Interviewer: This site on a Streptomyces anti-sigma factor antagonist mixes acidic loops, exposed hydrophobic side chains and an arginine-bearing helix. How does a 65-residue minibinder cover the greasy parts while satisfying the charges beside them?

The target is: MTERLSPTASPTLVPLPEPCGHVYRRNGRTVVALRDEIDIATAALIAPALDGATSAGSPHVVVDLTEVSFLDCSGLTLLCRARRRALDRDGRFWLVCDCPRILRLLRAGRLHDLFRPVATPDDAFGGQEAPGPQDGGTGASGP

The starting binder is: PSEEARREIELYRAHLRLIRDPLGLDVAEGERAIDEVERRHERGEIGAAEAIRRLADIARRVQAQ

Computed backbone of the complex, before any changes:
Amino acid sequence: MTERLSPTASPTLVPLPEPCGHVYRRNGRTVVALRDEIDIATAALIAPALDGATSAGSPHVVVDLTEVSFLDCSGLTLLCRARRRALDRDGRFWLVCDCPRILRLLRAGRLHDLFRPVATPDDAFGGQEAPGPQDGGTGASGP
Amino acid sequence: PSEEARREIELYRAHLRLIRDPLGLDVAEGERAIDEVERRHERGEIGAAEAIRRLADIARRVQAQ
């Protein structure tokens, strides 16, 4: 089966288990496209891929929630960790989400201004600047 | 009692409190279910892994409203 990871990305990318989604490279960014439900069990399966994607120097990471149907506190913790890891390494982090229930969850957790999610993957790739630590610090909280 | 299970119980309680008003959810049954998970774990009737699975199921049921 065709692997989606590229060995030329310098960082070691860890693949996702198939039910959880796919990791691939596009436009100089590592895309972690998640699928279905992100709860405590699947968060444990996803974490190595996100840690791998955020381990490079200056990682540019897109987490795509387009195919995600459920997210709870374990998923939020996972996303916050990935964002912090990327920014700590002088990288960038984009979140793709247009699901109204997930967006309301982000607002309830006071994370919407932190993540500033974009509606489509193309919005993450179309030259749009990721929210940087210098401007998006209001209400930031780690897991 | 497992420190991991205790931490997750606290995390899922906070989660239900956080989402109740913004999402308009009735969390009372879910909170009672978390209390029952805690009691059964403390009594040794379920292990830490089972307790954690039940916490995730409770959140899923509450959020499915």

Designer: Its first helix lies against the target's Ile40, Asp72, Cys73 and Ser74, reaching Arg104 and Ala108. Its third helix faces the target loops carrying Glu37, Asp39 and Phe70. All structures and binding effects here are computed predictions, and experiments might show something different.

Interviewer: In the first trial, does Tyr12→Met/Gln63→Asn outperform the starting binder?

Designer: No, it is predicted to underperform. Tyr12 hydrogen-bonds to the target's Asp72 and Ser74, while Gln63 rests on target Phe70 and bonds to the backbone of target Leu71. Methionine lacks the hydroxyl and asparagine has less reach, so either could be responsible, but the variant has no reliable placement to inspect.

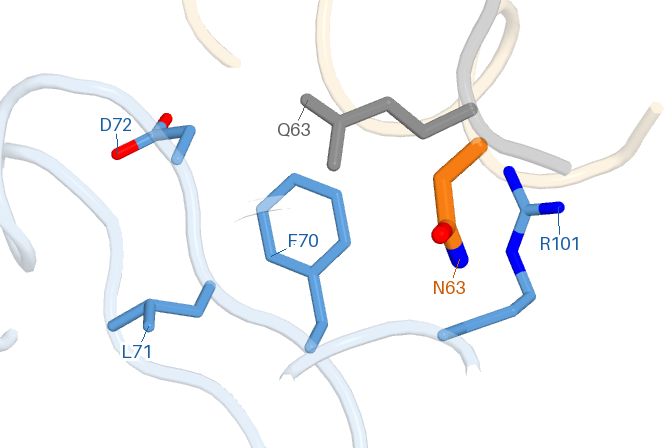
Gln63→Asn overlaid on the earlier pose, with the old side chain gray, the new one orange, and target Phe70, Leu71, Asp72 and Arg101 blue. Each close-up shows one of several predicted models, with close polar atoms joined by dashes; the text follows the consensus of the predictions, so the two can differ.

Interviewer: Is binding worse or better with Leu23→Pro?

Designer: Worse, by prediction. Leu23, late in the first helix, leans against the target's Arg104. The new arrangement is uncertain, but a proline directly after the binder's Pro22 may distort the backbone as well as shorten the side chain.

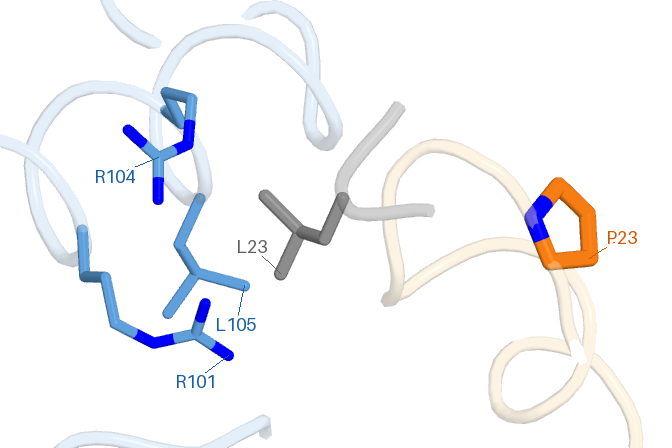
Leu23→Pro overlaid on the earlier pose, near target Arg101, Arg104 and Leu105.

Interviewer: Does Glu8→Asp/Ala59→Asp improve complementarity at the interface?

Designer: No, modelled binding worsens. Glu8 touches the target's Ile40, and Ala59, in the third helix, grazes target Phe70 and Asp72. Aspartate might fall short at the first position or repel Asp72 at the second, though no dependable structure settles this.

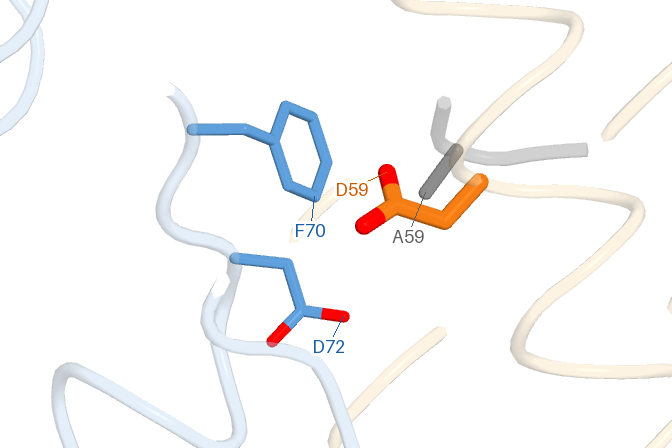
Ala59→Asp beside target Phe70 and Asp72.

Interviewer: What happens when the binder carries Tyr12→Ile/Arg60→Asn?

Designer: Predicted binding deteriorates. Arg60, in the third helix, forms salt bridges with the target's Glu37 and Asp39, which neutral asparagine cannot reproduce. Isoleucine likewise cannot supply tyrosine's hydrogen bonds. Both losses are plausible causes, but the variant's position is unresolved.

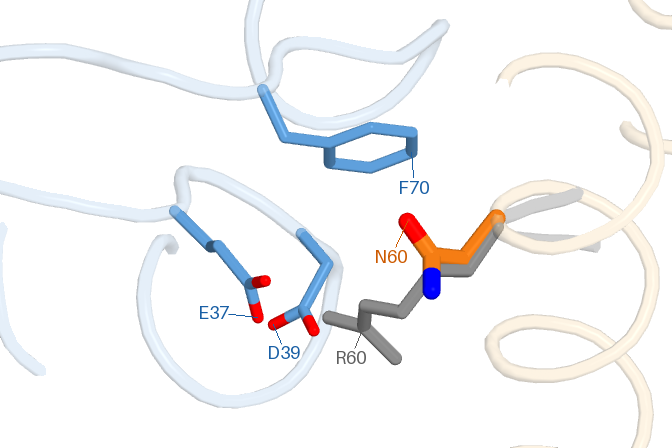
Arg60→Asn overlaid on the earlier pose, near target Glu37, Asp39 and Phe70.

Interviewer: Is Leu11→Phe/Arg60→Met worth synthesizing if my goal is tighter binding?

Designer: No, it is expected to bind worse. Leu11 sits against the target's Cys73, where a ring may be too bulky. Methionine could mimic arginine's contact with target Phe70, but not its charge. Without a trustworthy pose, both explanations are tentative.

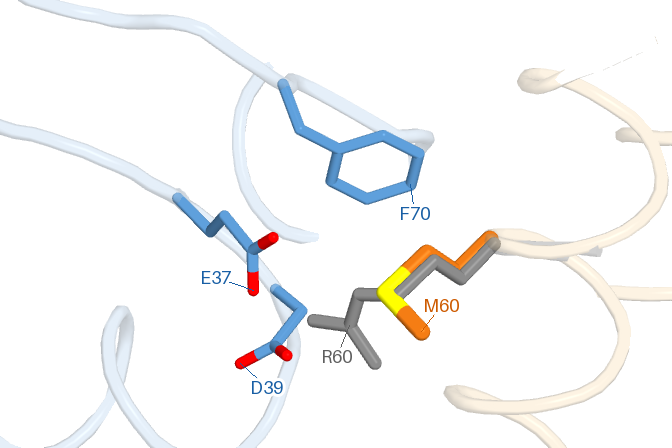
Arg60→Met overlaid on the earlier pose, near target Glu37, Asp39 and Phe70.

Interviewer: Would one anticipate Ala56→Lys/Arg60→Pro to bind less well than the best design so far?

Designer: Yes, weaker binding is predicted, so the starting design stays. Ala56 lies against the target's Asp39, which lysine might attract. Proline, however, removes Arg60's charge and may kink the third helix. No clear bound arrangement emerges.

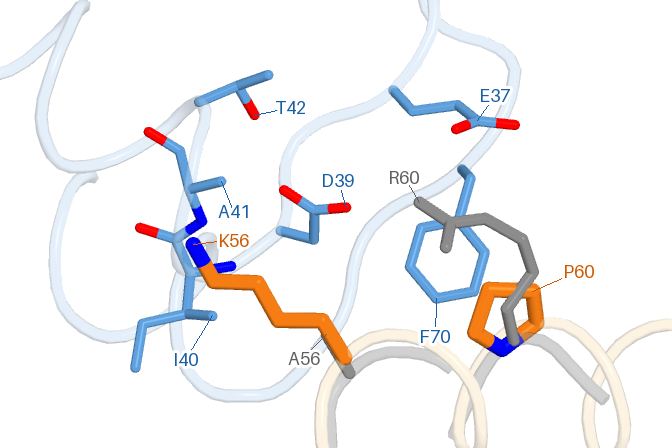
Ala56→Lys/Arg60→Pro overlaid on the earlier pose, near target Glu37, Asp39, Ile40 and Phe70.

Interviewer: Does His15→Tyr outperform the best design so far?

Designer: Yes, by a wide predicted margin, and it carries forward. His15, in the first helix, contacts the target's Asp72 and Cys73. Tyrosine keeps both and reaches target Leu105, although the binder's Tyr12 stops packing against Asp72. The larger ring probably helps in this setting by covering more hydrophobic surface.

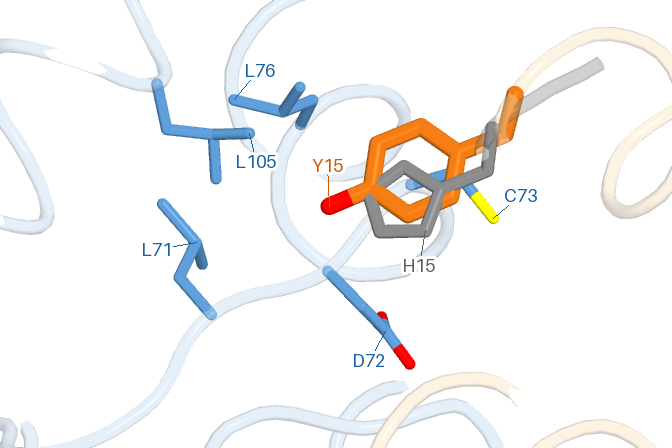
His15→Tyr among target Asp72, Cys73, Leu76 and Leu105.

Interviewer: With Tyr15 in place, is binding worse or better with Leu23→Glu?

Designer: Far worse in the prediction. Leu23 now touches both Arg104 and Ala108 of the target. Glutamate might seem a natural partner for arginine, yet the variant finds no convincing placement. I infer that this spot needs nonpolar packing more than an opposite charge.

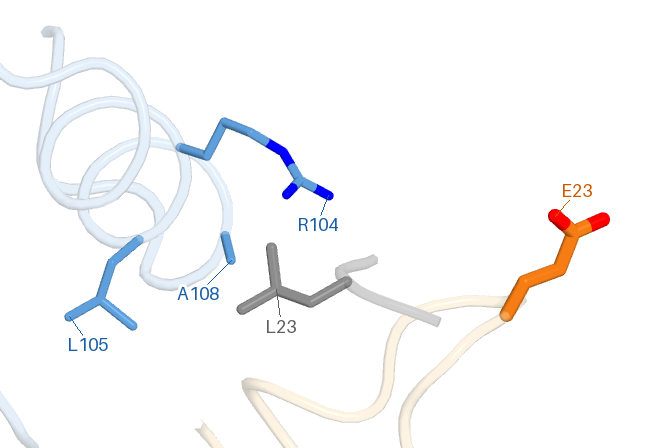
Leu23→Glu overlaid on the earlier pose, near target Arg104, Leu105 and Ala108.

Interviewer: Does Glu8→Gln/Tyr15→Phe improve the fit to the target?

Designer: Yes, computed binding improves, and both changes are kept. Gln8 still meets the target's Ile40, Phe15 retains target Asp72, Cys73 and Leu105, and Tyr12 regains its packing against Asp72. Removing a negative charge near acidic loops may help, as may shedding a hydroxyl near leucine. This trial cannot separate the two.

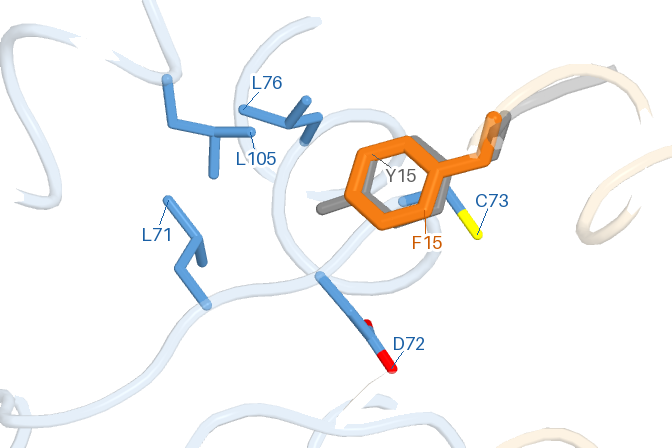
Tyr15→Phe among target Asp72, Cys73, Leu76 and Leu105.

Interviewer: What happens to binding with Ile19→Leu/Gln65→Trp?

Designer: It is predicted to deteriorate. Ile19 skims the target's Leu105 and Ala108, whereas leucine skims only Leu105. At the binder's tail, a glancing contact with target Arg101 becomes a hydrogen bond through Trp65's backbone. These contacts do not readily explain the decline.

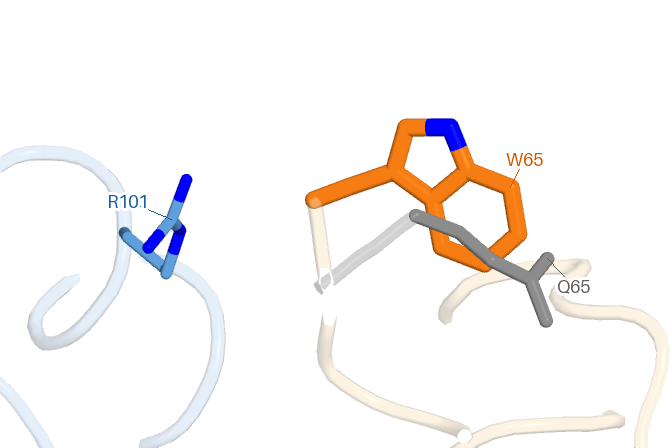
Gln65→Trp beside target Arg101.

Interviewer: Is Leu18→Glu/Arg60→Met worth making for tighter binding?

Designer: No, it is expected to bind far worse. Leu18, in the first helix, covers the target's Gly109, which offers no side chain to balance a carboxylate. Methionine again gives up Arg60's salt bridges. Either could hurt, and the variant cannot be placed with confidence.

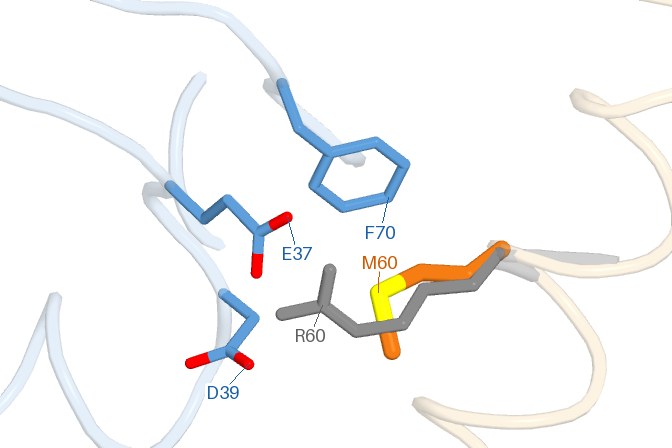
Arg60→Met overlaid on the earlier pose, facing target Glu37, Asp39 and Phe70.

Interviewer: Would one anticipate weaker binding from Pro22→Ala/Ala56→Leu?

Designer: Yes, much weaker binding is predicted. Binder position 22 shifts from the target's Ala108 to Leu105, and Leu56 presses on target Asp39 and Ile40, where alanine only brushes Ile40. Leu18 and Leu23 gain contacts, but Leu11 loses target Cys73, Tyr12 its bond to target Ser74, and Phe15 target Leu105. This suggests the interface shifts at the expense of its center.

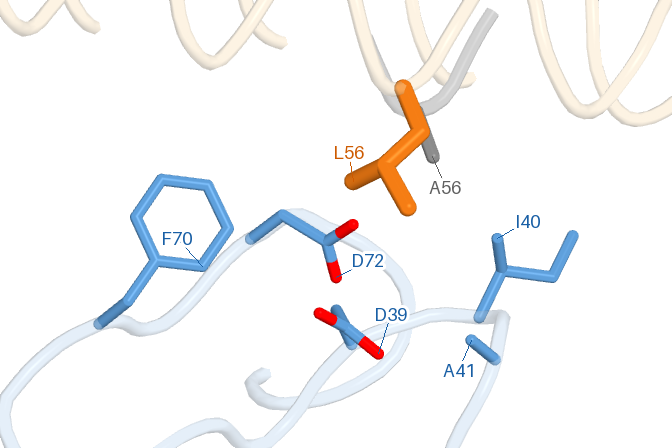
Ala56→Leu near target Asp39, Ile40 and Phe70.

Interviewer: Does Pro22→Tyr outperform the best design so far?

Designer: No, its modelled binding is far poorer. Pro22 nestles against the target's Ala108. Tyrosine may be too large there, or the backbone may need proline's constraint. With no reliable pose, I cannot say which.

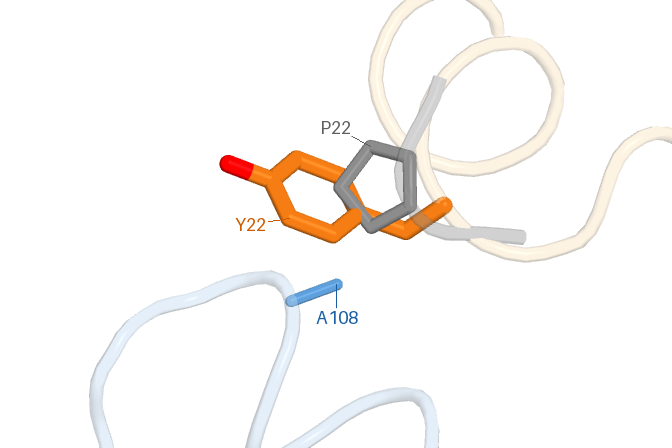
Pro22→Tyr beside target Ala108.

Interviewer: Is binding worse or better with Tyr12→Arg?

Designer: Far worse, as computed. Arginine makes a salt bridge with the target's Asp72 and keeps a hydrogen bond to Ser74, but loses the ring's packing against Asp72 and Cys73. The binder's Phe15 and Ile19 gain hydrophobic contacts without rescuing it. Apparently, charge pairing cannot replace a ring that both packs and hydrogen-bonds.

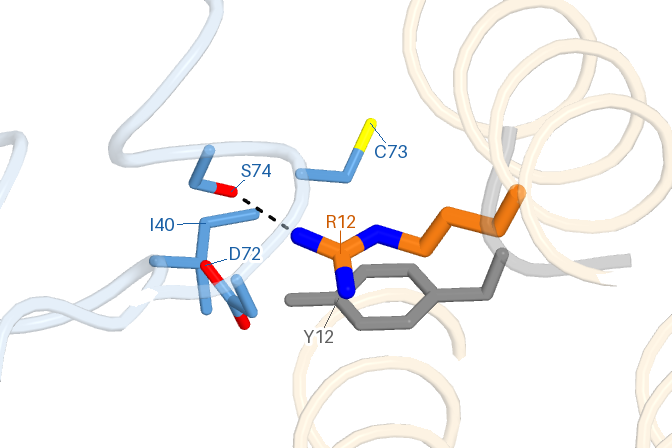
Tyr12→Arg among target Ile40, Asp72, Cys73 and Ser74.

Interviewer: Does Leu23→Phe/Gln63→Met improve complementarity?

Designer: No, predicted binding worsens. Phe23 keeps the target's Arg104 but trades Ala108 for Arg101 and Leu105. Met63 still touches target Phe70 and bonds through its own backbone to target Arg101, but loses glutamine's bond to the backbone of target Leu71. That loss or the bulkier ring could account for the result.

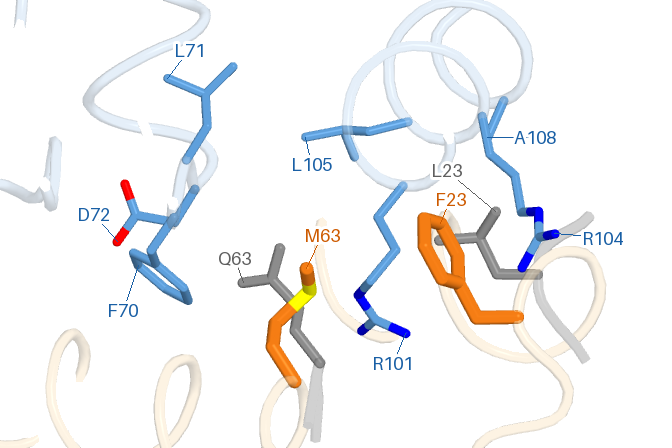
Leu23→Phe/Gln63→Met near target Phe70, Leu71, Arg101, Arg104, Leu105 and Ala108.

Interviewer: What happens when the binder carries Phe15→His/Ile52→Tyr?

Designer: Binding is predicted to improve, and both changes stay. His15 keeps the target's Asp72 and Cys73 but gives up Leu105. In the third helix, Tyr52 rests on target Ile40 as isoleucine does, and the binder's Tyr12 now joins it. Better enclosure of Ile40 may outweigh the lost contact, but neither change can be credited alone.

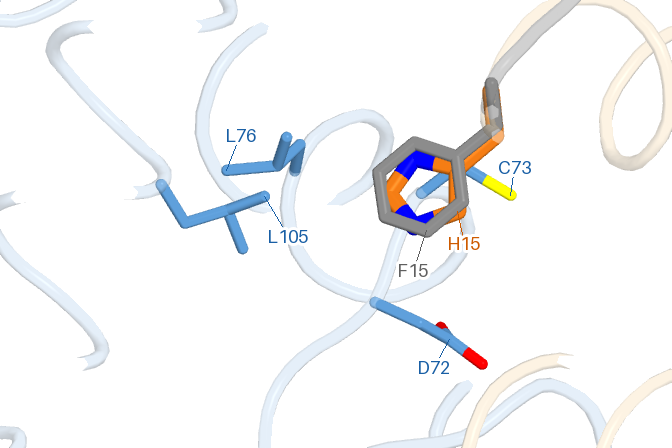
Phe15→His among target Asp72, Cys73, Leu76 and Leu105.

Interviewer: Which design ranks highest overall?

Designer: That last variant, with predicted binding far better than the start. Since position 15 returns to histidine, its net changes are Glu8→Gln/Ile52→Tyr.

Its sequence is: PSEEARRQIELYRAHLRLIRDPLGLDVAEGERAIDEVERRHERGEIGAAEAYRRLADIARRVQAQ

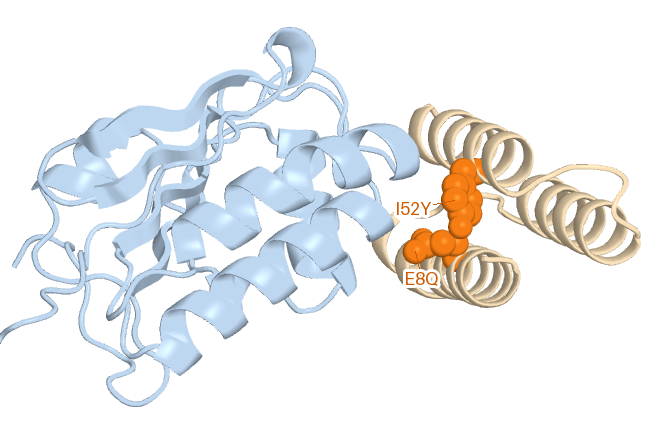
The final complex, with the target pale blue, the binder pale orange, and the changed side chains Gln8 and Tyr52 as orange spheres.

Interviewer: So what does this target want from a binder?

Designer: The predictions favor side chains that combine packing with polar bonds: Tyr12 at the target's Asp72, Cys73 and Ser74, Arg60 at its Glu37 and Asp39, and Gln63 at its Phe70 and Leu71. The case for Arg60 and Gln63 is less direct, because neither is changed alone.

They also favor a ring at binder position 15. Tyrosine beats histidine as a single change, yet histidine serves in the top design, where Gln8 and Tyr52 meet target Ile40. Along the target's arginine-bearing helix, the preference is for nonpolar Pro22 and Leu23, and perhaps Leu18.

The changes to avoid, on these predictions, are a bulky ring at position 22, proline at 23, and trading the packing at 12 or 23 for a charge, even when an opposite charge lies close by on the target.